# An antibody against a replication initiator domain, swap by swap

The target is a replication initiator A N-terminal domain-containing protein from Erysipelotrichales.

Target (residues written without a prefix): MICYDKNDIKDLKNHEDKYYMPNALFDTMQYKLVRLEVKWAYVACLNVMLKTPLYDYDGFAYIKDDHPQMIEVLKDLAHKNVDQQKIDGYIQELEDCGLAQRKGRNIYLKKISNIF

Starting antibody Fv (heavy chain H:, light chain L:, each numbered sequentially): VH: QVQLVESGGGVVRPGRSLRLSCAASGFTLSEAEMNWVRQAPGKGLEWVAYINQGGGYTYYRDSVKGRFTISRDDSKNTLYLQMNSLRTEDTAVYYCARNSRDPSSSPLFTYGLGVWGLGTTVTVSS VL: DIVMTQSPLSLSVTPGEPASISCRSSQSLVKSNGDTYLDWYLQKPGHSPQLLIYLASNRASGVPDRFSGSGSGTEYTLKISRVEAEDVGVYYCMQDFRHPYTFGQGTKLEIK

Predicted starting complex, target first:
């Protein structure tokens, strides 16, 4: 699983929109079976990662699994009023479909790099 | 010797403000996840607020959200709790506490509240 | 919020005898990697709390081996194999599975 690193975060922070949205997550067959709510959860995780990145010793980015801004970002992006229990469920689905990896409280995201 | 020492407690009327400080010694605060925990007279422990390394990630119990602000000054090795709009139910001994960590882990794993301060007493009464 | 319920709330023990304290959570404290985010603390009279057990079963540094933690899912137990006079105080379980962190009500341990 290829995750975002320091260089990826630096590049993605230069986007012009309020939120970065990887198009391939929504418009390719590779992610067809991922539920729409889970796709929005991925985008929310990515954007809180961009705002407050944490890095492991190898330079890969991660977030805490209870990041306090997840609820607000999901409300803003997808008009979803959810609690932390629902977010825990989304993170579990992301892990199950290979879009996230957990180490303790810490969540890595699989890089969405195939725009073609 | 790892130590946390709180200060800034006192007696105030409802609606006033206080700022608590927590001086850390024997470790580098910038590497730590920090918490405030309180204990009302004769009552149990109640977690109040959390701040991660670097301060980009904070969390508050609902009853203090919007009134209390946790912050850190890593250059002074000091944690703060700014308490605004104090209420009588905020009366408690306030402890700062550091999460235990395994420095060999990557990413850094944290568990439990392994280091506690001595406590500082806040009394809110009319 | 995850509710933590302790029993008993008070316990009197003859020195040298075992003691057992239970803690129940309103939901599982186990993350997908198998780690269980349940801690135990002791607050001795007049002192700050101290960590005894983390991740359900690991003793914190300097904690005597007469203390042990166990449990799974939503039910957890702290055992003291032989109670000593220095063990007097209030015992708390806490979940740090997710924010807000929450404590049980406390269990006061006294010597008969």
């Amino acid at each position: 699983m290829i995750c975002y690193d320091k260089n990826d975060i630096k590049d993605l922070k230069n986007h012009e929109d309020k939120y970065y949205m990887p198009n391939a997550l929504f418009d390719t067959m590779q992610y067809k079976l991922v539920r729409l709510e889970v796709k929005w959860a991925y985008v929310a995780c990515l954007n809180v990662m961009l705002k407050t990145p944490l890095y492991d010793y190898d330079g890969f980015a991660y977030i805490k699994d209870d990041h306090p801004q997840m609820i607000e970002v999901l409300k803003d992006l997808a008009h979803k009023n959810v609690d932390q229990q629902k977010i825990d469920g989304y993170i579990q689905e992301l892990e199950d479909c290979g879009l996230a990896q957990r180490k303790g409280r810490n969540i890595y995201l699989k890089k969405i790099s195939n725009i073609f | 010797q790892v130590q946390l020492v709180e200060s800034g407690g006192g007696v105030v009327r409802p609606g006033r403000s206080l700022r608590l400080s927590c001086a850390a010694s024997g470790f580098t605060l910038s590497e730590a996840e920090m918490n405030w925990v309180r204990q009302a007279p004769g009552k149990g422990l109640e977690w109040v607020a959390y701040i991660n390394q670097g301060g980009g990630y904070t969390y508050y119990r609902d009853s203090v959200k919007g009134r209390f602000t946790i912050s850190r000054d890593d250059s002074k090795n000091t944690l703060y709790l700014q308490m605004n709009s104090l209420r009588t139910e905020d009366t408690a001994v306030y402890y700062c506490a550091r999460n235990s960590r395994d420095p060999s882990s990557s990413p850094l794993f944290t568990y439990g509240l392994g280091v506690w301060g001595l406590g500082t007493t806040v009394t809110v009464s009319s | 919020d995850i509710v933590m319920t302790q029993s008993p709330l008070s316990l009197s023990v003859t020195p040298g005898e075992p003691a057992s304290i239970s803690c129940r959570s309103s939901q599982s404290l186990v993350k997908s990697n198998g780690d269980t985010y349940l801690d135990w603390y002791l607050q001795k009279p007049g002192h700050s709390p101290q960590l005894l057990i983390y991740l359900a079963s690991n003793r914190a540094s300097g904690v005597p081996d007469r203390f042990s933690g166990s449990g799974s899912g939503t039910e957890y137990t702290l055992k003291i194999s032989r109670v000593e006079a220095e063990d007097v105080g209030v015992y708390y379980c806490m979940q740090d599975f997710r924010h807000p962190y929450t404590f049980g009500q406390g269990t006061k341990l006294e010597i008969k």

All structures and binding outcomes here are computed, not measured.

## CDR-H3 and the light-chain loops

Are H:P103S and L:K31I together expected to increase affinity for the target?

Result: No, a decrease is expected, so the starting design stays. The H:P103 backbone hydrogen-bonds to Y57, while L:K31 forms a salt bridge with D65 and rests against R102. Isoleucine cannot keep that bridge, but the variant has no reliable pose to show what happens.

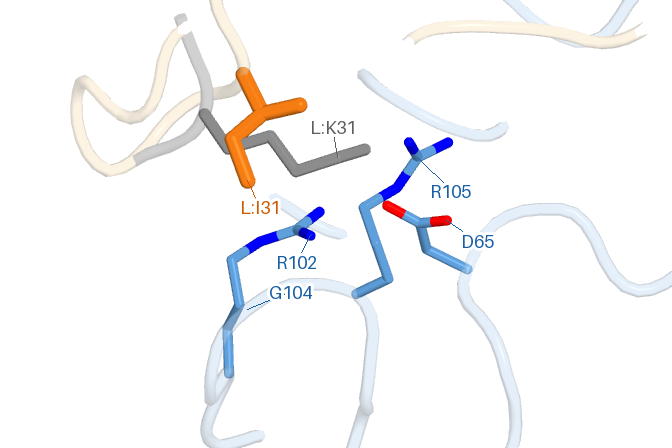
L:K31I near D65, R102 and R105, with the old side chain gray, the new one orange and target residues blue. These views use one predicted model apiece and draw its polar contacts as dashes; the description keeps to bonds found in a majority of the models.

What about H:P107I: good idea or bad idea for binding?

Result: Good idea; predicted affinity rises, and the swap is kept. Proline lies against Y62, K103, N106 and Y108. Isoleucine packs only against K103, but its backbone hydrogen-bonds to N106, and nearby H:S106 gains bonds to Y57 and D58. Removing proline's ring may let this loop settle differently.

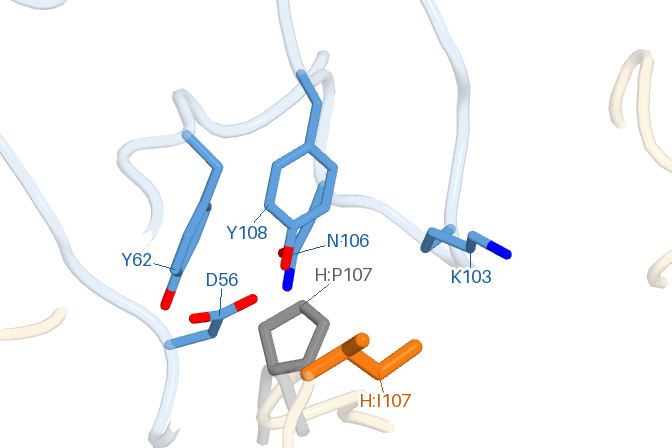
H:P107I among Y62, K103, N106 and Y108.

Is H:I107P with L:N33D harmful or helpful to the complex?

Result: Harmful, by prediction, and neither is kept. The restored proline sits against Y57, giving up K103 and N106, and H:S106 loses its new bonds. Position L:33 touches R102 either way.

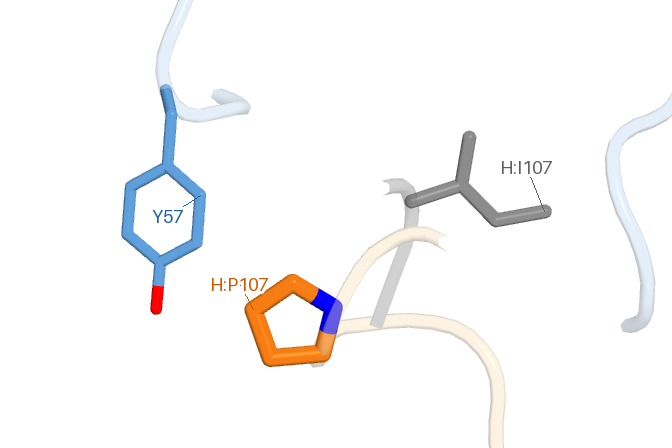
H:I107P beside Y57, with the old binder laid onto the new pose.

Is the L:S32E and L:D96Y variant a gain or a loss for binding?

Result: A large predicted loss, so it is dropped. L:S32 hydrogen-bonds to Q92, E95 and R102, and L:D96 pairs with R105. No dependable pose emerges, though glutamate could repel E95 and tyrosine cannot form the salt bridge.

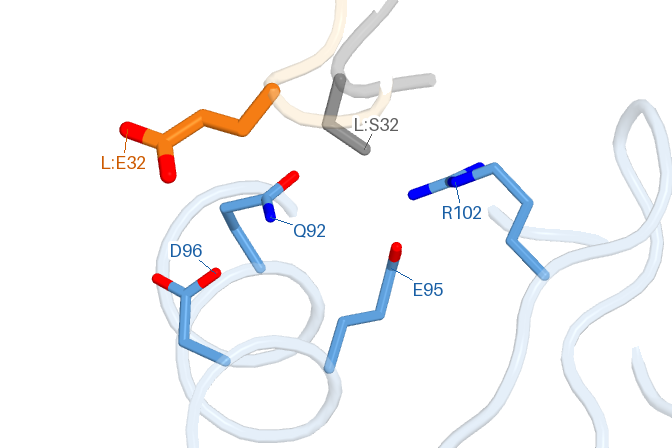
L:S32E near Q92, E95 and R102.

## CDR-H2 and the surface around K64

Is H:Y57L expected to increase affinity?

Result: No, a decrease is expected, and tyrosine stays. It lies across K64, D66, H67 and P68 and hydrogen-bonds to D66. Leucine reaches only K64 and H67, and new contacts elsewhere apparently fail to compensate in this setting.

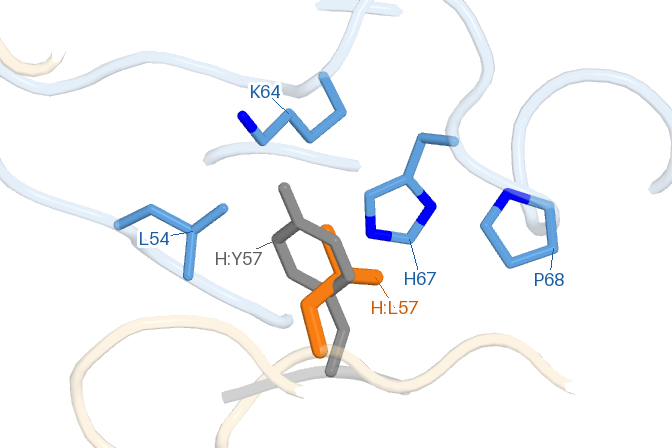
H:Y57L near K64, H67 and P68, with the old binder laid onto the new pose.

H:N52F plus L:N33D: good idea or bad idea?

Result: Bad idea; modelled binding drops sharply, and the pair is discarded. Asparagine H:N52 only grazes L54, whereas phenylalanine meets L54, Y62 and K64, and position L:33 stays against R102. However, H:Y57 and H:Y59 lose contacts with D66, which may outweigh the added packing.

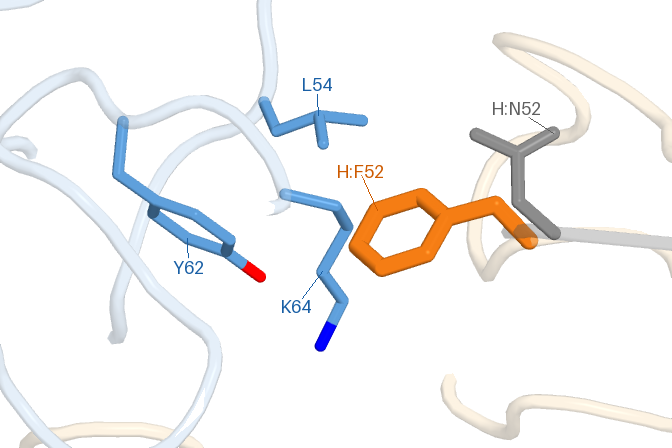
H:N52F beside L54, Y62 and K64.

Is H:Y50Q with H:Y57L harmful or helpful?

Result: Helpful in the prediction, making this the best design so far. H:Y50 brushes K64 and D66, while glutamine makes no lasting contact. H:L57 gives up tyrosine's hold on D66 but keeps K64, H67 and P68. Since H:Y57L alone loses, H:Y50Q makes the difference here, perhaps by giving its neighbours room.

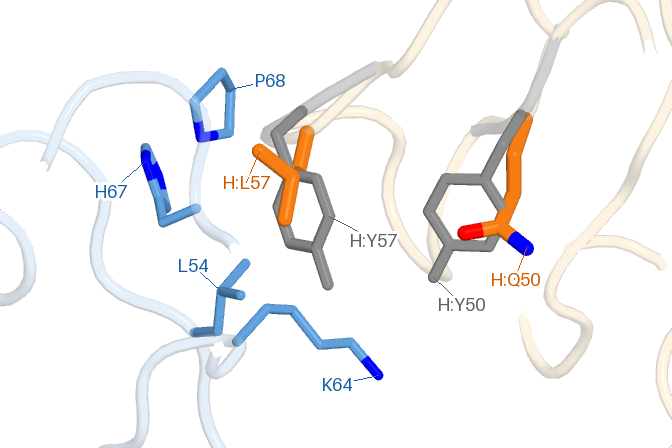
H:Y50Q and H:Y57L near K64, H67 and P68, with the old binder laid onto the new pose.

## The loops facing Y57, D66 and R102

Would you call H:L108I with L:K31R a gain or a loss?

Result: A large computed loss; neither carries forward. H:L108 nestles against D56, Y57 and Y62, and L:K31 bridges to D65. Both swaps preserve chemical character, so shape may matter, but no trustworthy pose is available to explain it.

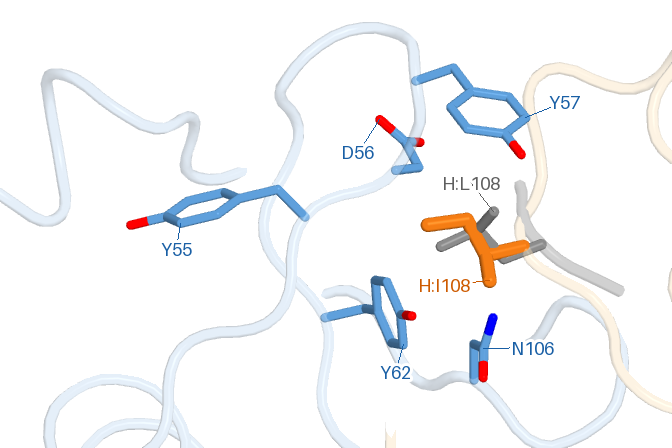
H:L108I near D56, Y57 and Y62.

With H:Q50 and H:L57 now in place, are H:I107P and L:N33D expected to raise affinity?

Result: Yes, an increase is expected, and both are kept. Position H:107 again trades K103 for Y57, H:S106 loses bonds to Y57 and D58, and L:33 stays on R102. These contacts do not explain the reversal, but the pair's effect evidently depends on the CDR-H2 background.

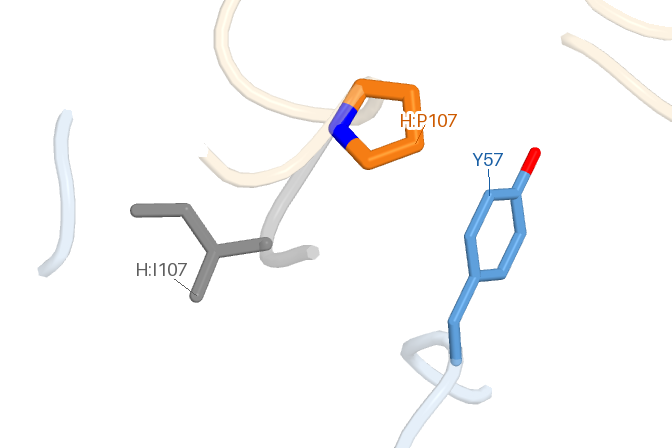
H:I107P next to Y57, with the old binder laid onto the new pose.

How about H:Y59R: good idea or bad?

Result: Bad idea; predicted binding drops, so tyrosine remains. It hydrogen-bonds to D66 and covers D66 and P68. Arginine offers D66 a salt bridge and a bond to its backbone, but loses the packing. The ring seems worth more than the charge.

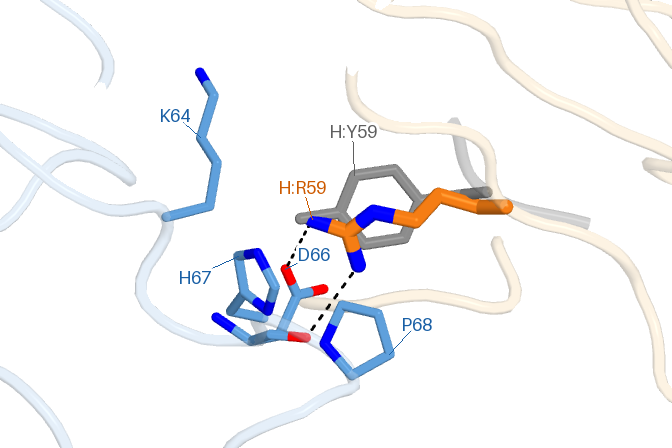
H:Y59R beside D66, H67 and P68.

## CDR-L1 around D65 and E95

Does L:K31L harm or help the complex?

Result: It is predicted to do great harm and is rejected. Lysine pairs with D65 and leans on R102 despite their shared positive charge. Leucine moves to G104 and R105, and H:P107 and H:L108 lose packing too. This lone swap suggests that the salt bridge helps position the wider interface.

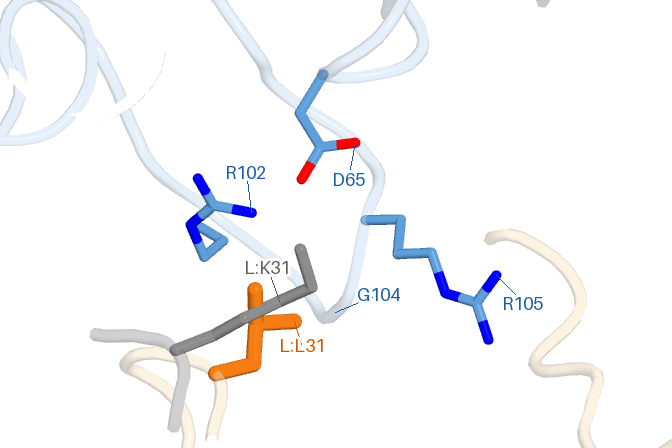
L:K31L among D65, R102, G104 and R105.

Is L:S32Y a gain or a loss for binding?

Result: A large modelled loss, and serine stays. Its small hydroxyl side chain bonds to E95 and R102. Tyrosine instead lies against R102 and bonds to the G104 backbone, while the H:E33 salt bridge to K64 disappears. The ring may be too bulky for serine's place.

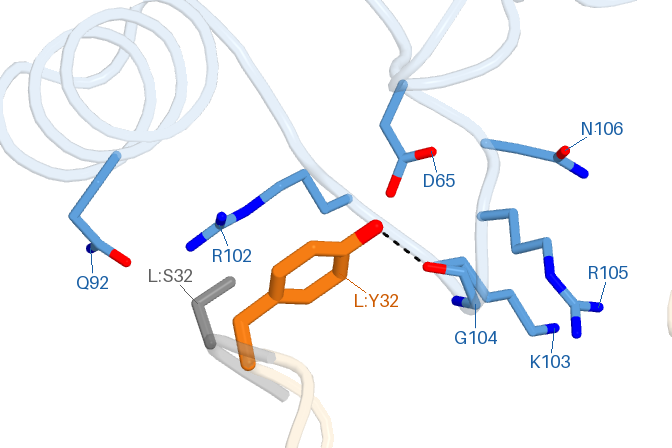
L:S32Y near Q92, R102 and G104.

Should H:F109Y with L:K31Q increase affinity?

Result: No, a steep decrease is expected, and both are dropped. Tyrosine adds K103 to phenylalanine's contact with G104. Glutamine hydrogen-bonds to D65 and R102 but lacks lysine's salt bridge. That is a plausible cost, although this variant cannot separate the swaps.

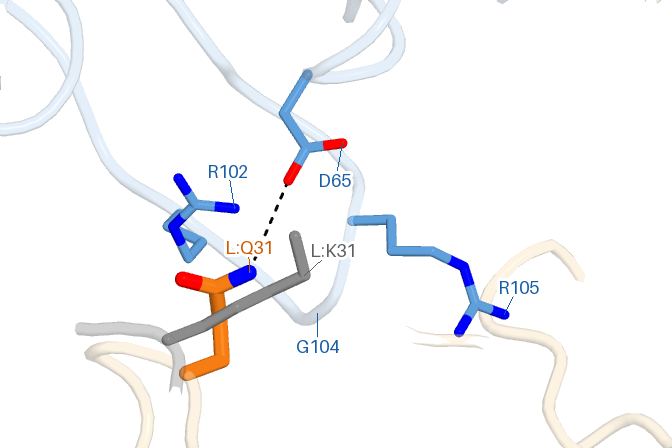
L:K31Q beside D65 and R102.

L:K31Y and L:S32Y together: good idea or bad idea?

Result: Bad idea; computed binding falls far below the best design so far, which stands. L:Y31 hydrogen-bonds to D65 and the G104 backbone, while L:Y32 merely rests on R102. Lysine's bridge, serine's bonds and some CDR-H3 packing vanish, and a new bridge from L:R98 to D65 apparently cannot replace them.

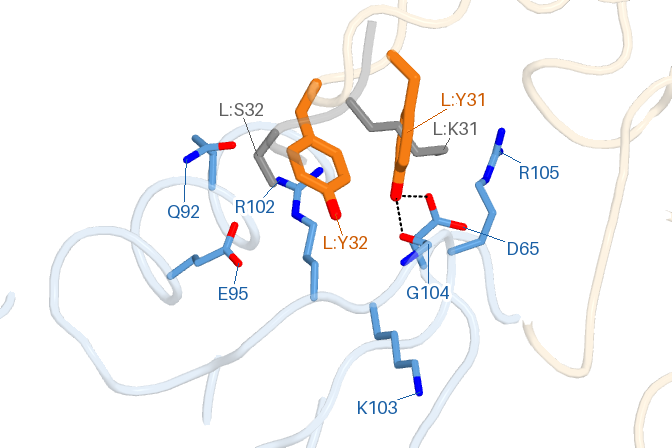
L:K31Y and L:S32Y near D65, E95, R102 and R105.

## Both chains around D66 and R105

Is H:T110S with L:H99E harmful or helpful?

Result: Very harmful, by prediction, so neither stays. H:T110 bonds to R105, and L:H99 to D66, each through both backbone and side chain. The variant's pose is uncertain, but glutamate beside the acidic D66 could be repelled.

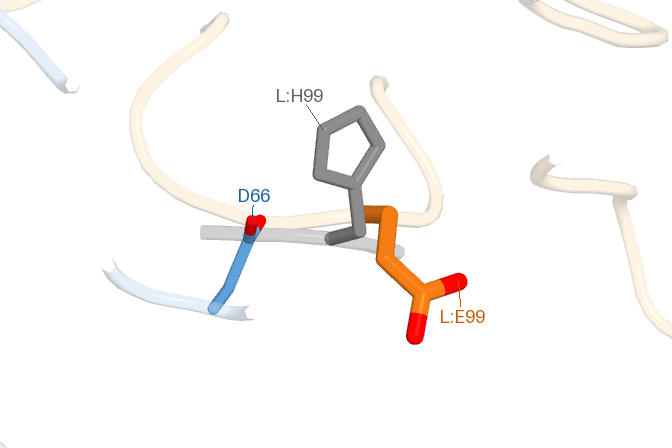
L:H99E beside D66.

Would you count H:N52F with L:Y37F as a gain or a loss?

Result: A predicted gain, and both are kept. H:F52 turns a glancing touch on L54 into packing against L54 and K64. L:F37 retains R105 and adds G104, while L:Y101 gains a bond to R105. Unlike in the earlier H:N52F variant, H:Y59 extends its bonding to D66, which may help. Neither swap can be credited alone.

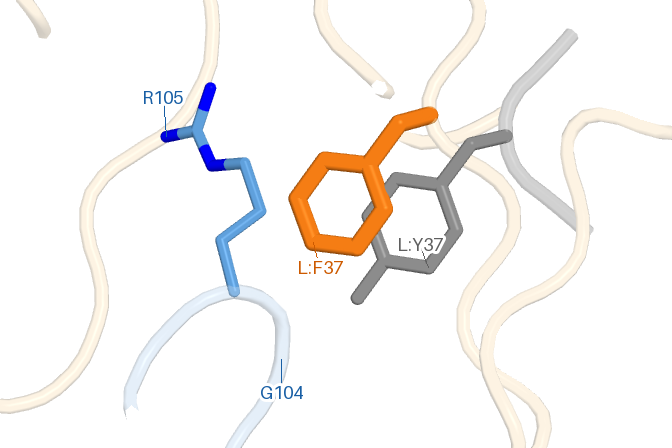
L:Y37F against G104 and R105.

## The whole interface

That variant is the best overall, predicted to be far better than the start. It carries H:Y50Q, H:N52F, H:Y57L, L:N33D and L:Y37F, with H:107 back to proline.

Final design: VH: QVQLVESGGGVVRPGRSLRLSCAASGFTLSEAEMNWVRQAPGKGLEWVAQIFQGGGLTYYRDSVKGRFTISRDDSKNTLYLQMNSLRTEDTAVYYCARNSRDPSSSPLFTYGLGVWGLGTTVTVSS VL: DIVMTQSPLSLSVTPGEPASISCRSSQSLVKSDGDTFLDWYLQKPGHSPQLLIYLASNRASGVPDRFSGSGSGTEYTLKISRVEAEDVGVYYCMQDFRHPYTFGQGTKLEIK

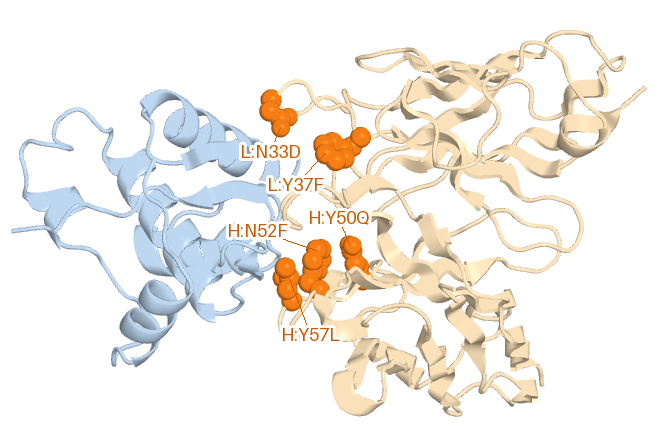
The final complex, with the target pale blue, the binder pale orange and side chains that differ from the start as orange spheres.

## What this target wants

The predictions favor precise polar partners on the light chain: lysine at L:31 for D65, and a small serine at L:32 for E95 and R102. Every variant that replaces either fares worse. The modelled interface also keeps salt bridges from H:E33 to K64, L:D96 to R105 and L:R98 to D88, plus hydrogen bonds from H:T110 to R105 and L:H99 to D66, though none of these is tested alone.

Around them, the predictions favor hydrophobic and aromatic packing. Tyrosine at H:59 covers D66 and P68, while H:P107, H:L108 and H:F109 together cover D56, Y57 and K103. Other preferences are conditional: leucine at H:57 succeeds alongside glutamine at H:50, phenylalanines at H:52 and L:37 succeed as a pair, and H:P107 with L:D33 wins only after CDR-H2 changes.

The predictions argue against bulk at L:32, losing lysine at L:31 and trading the H:59 ring for a charge. More tentatively, they discourage placing acids beside E95 or D66.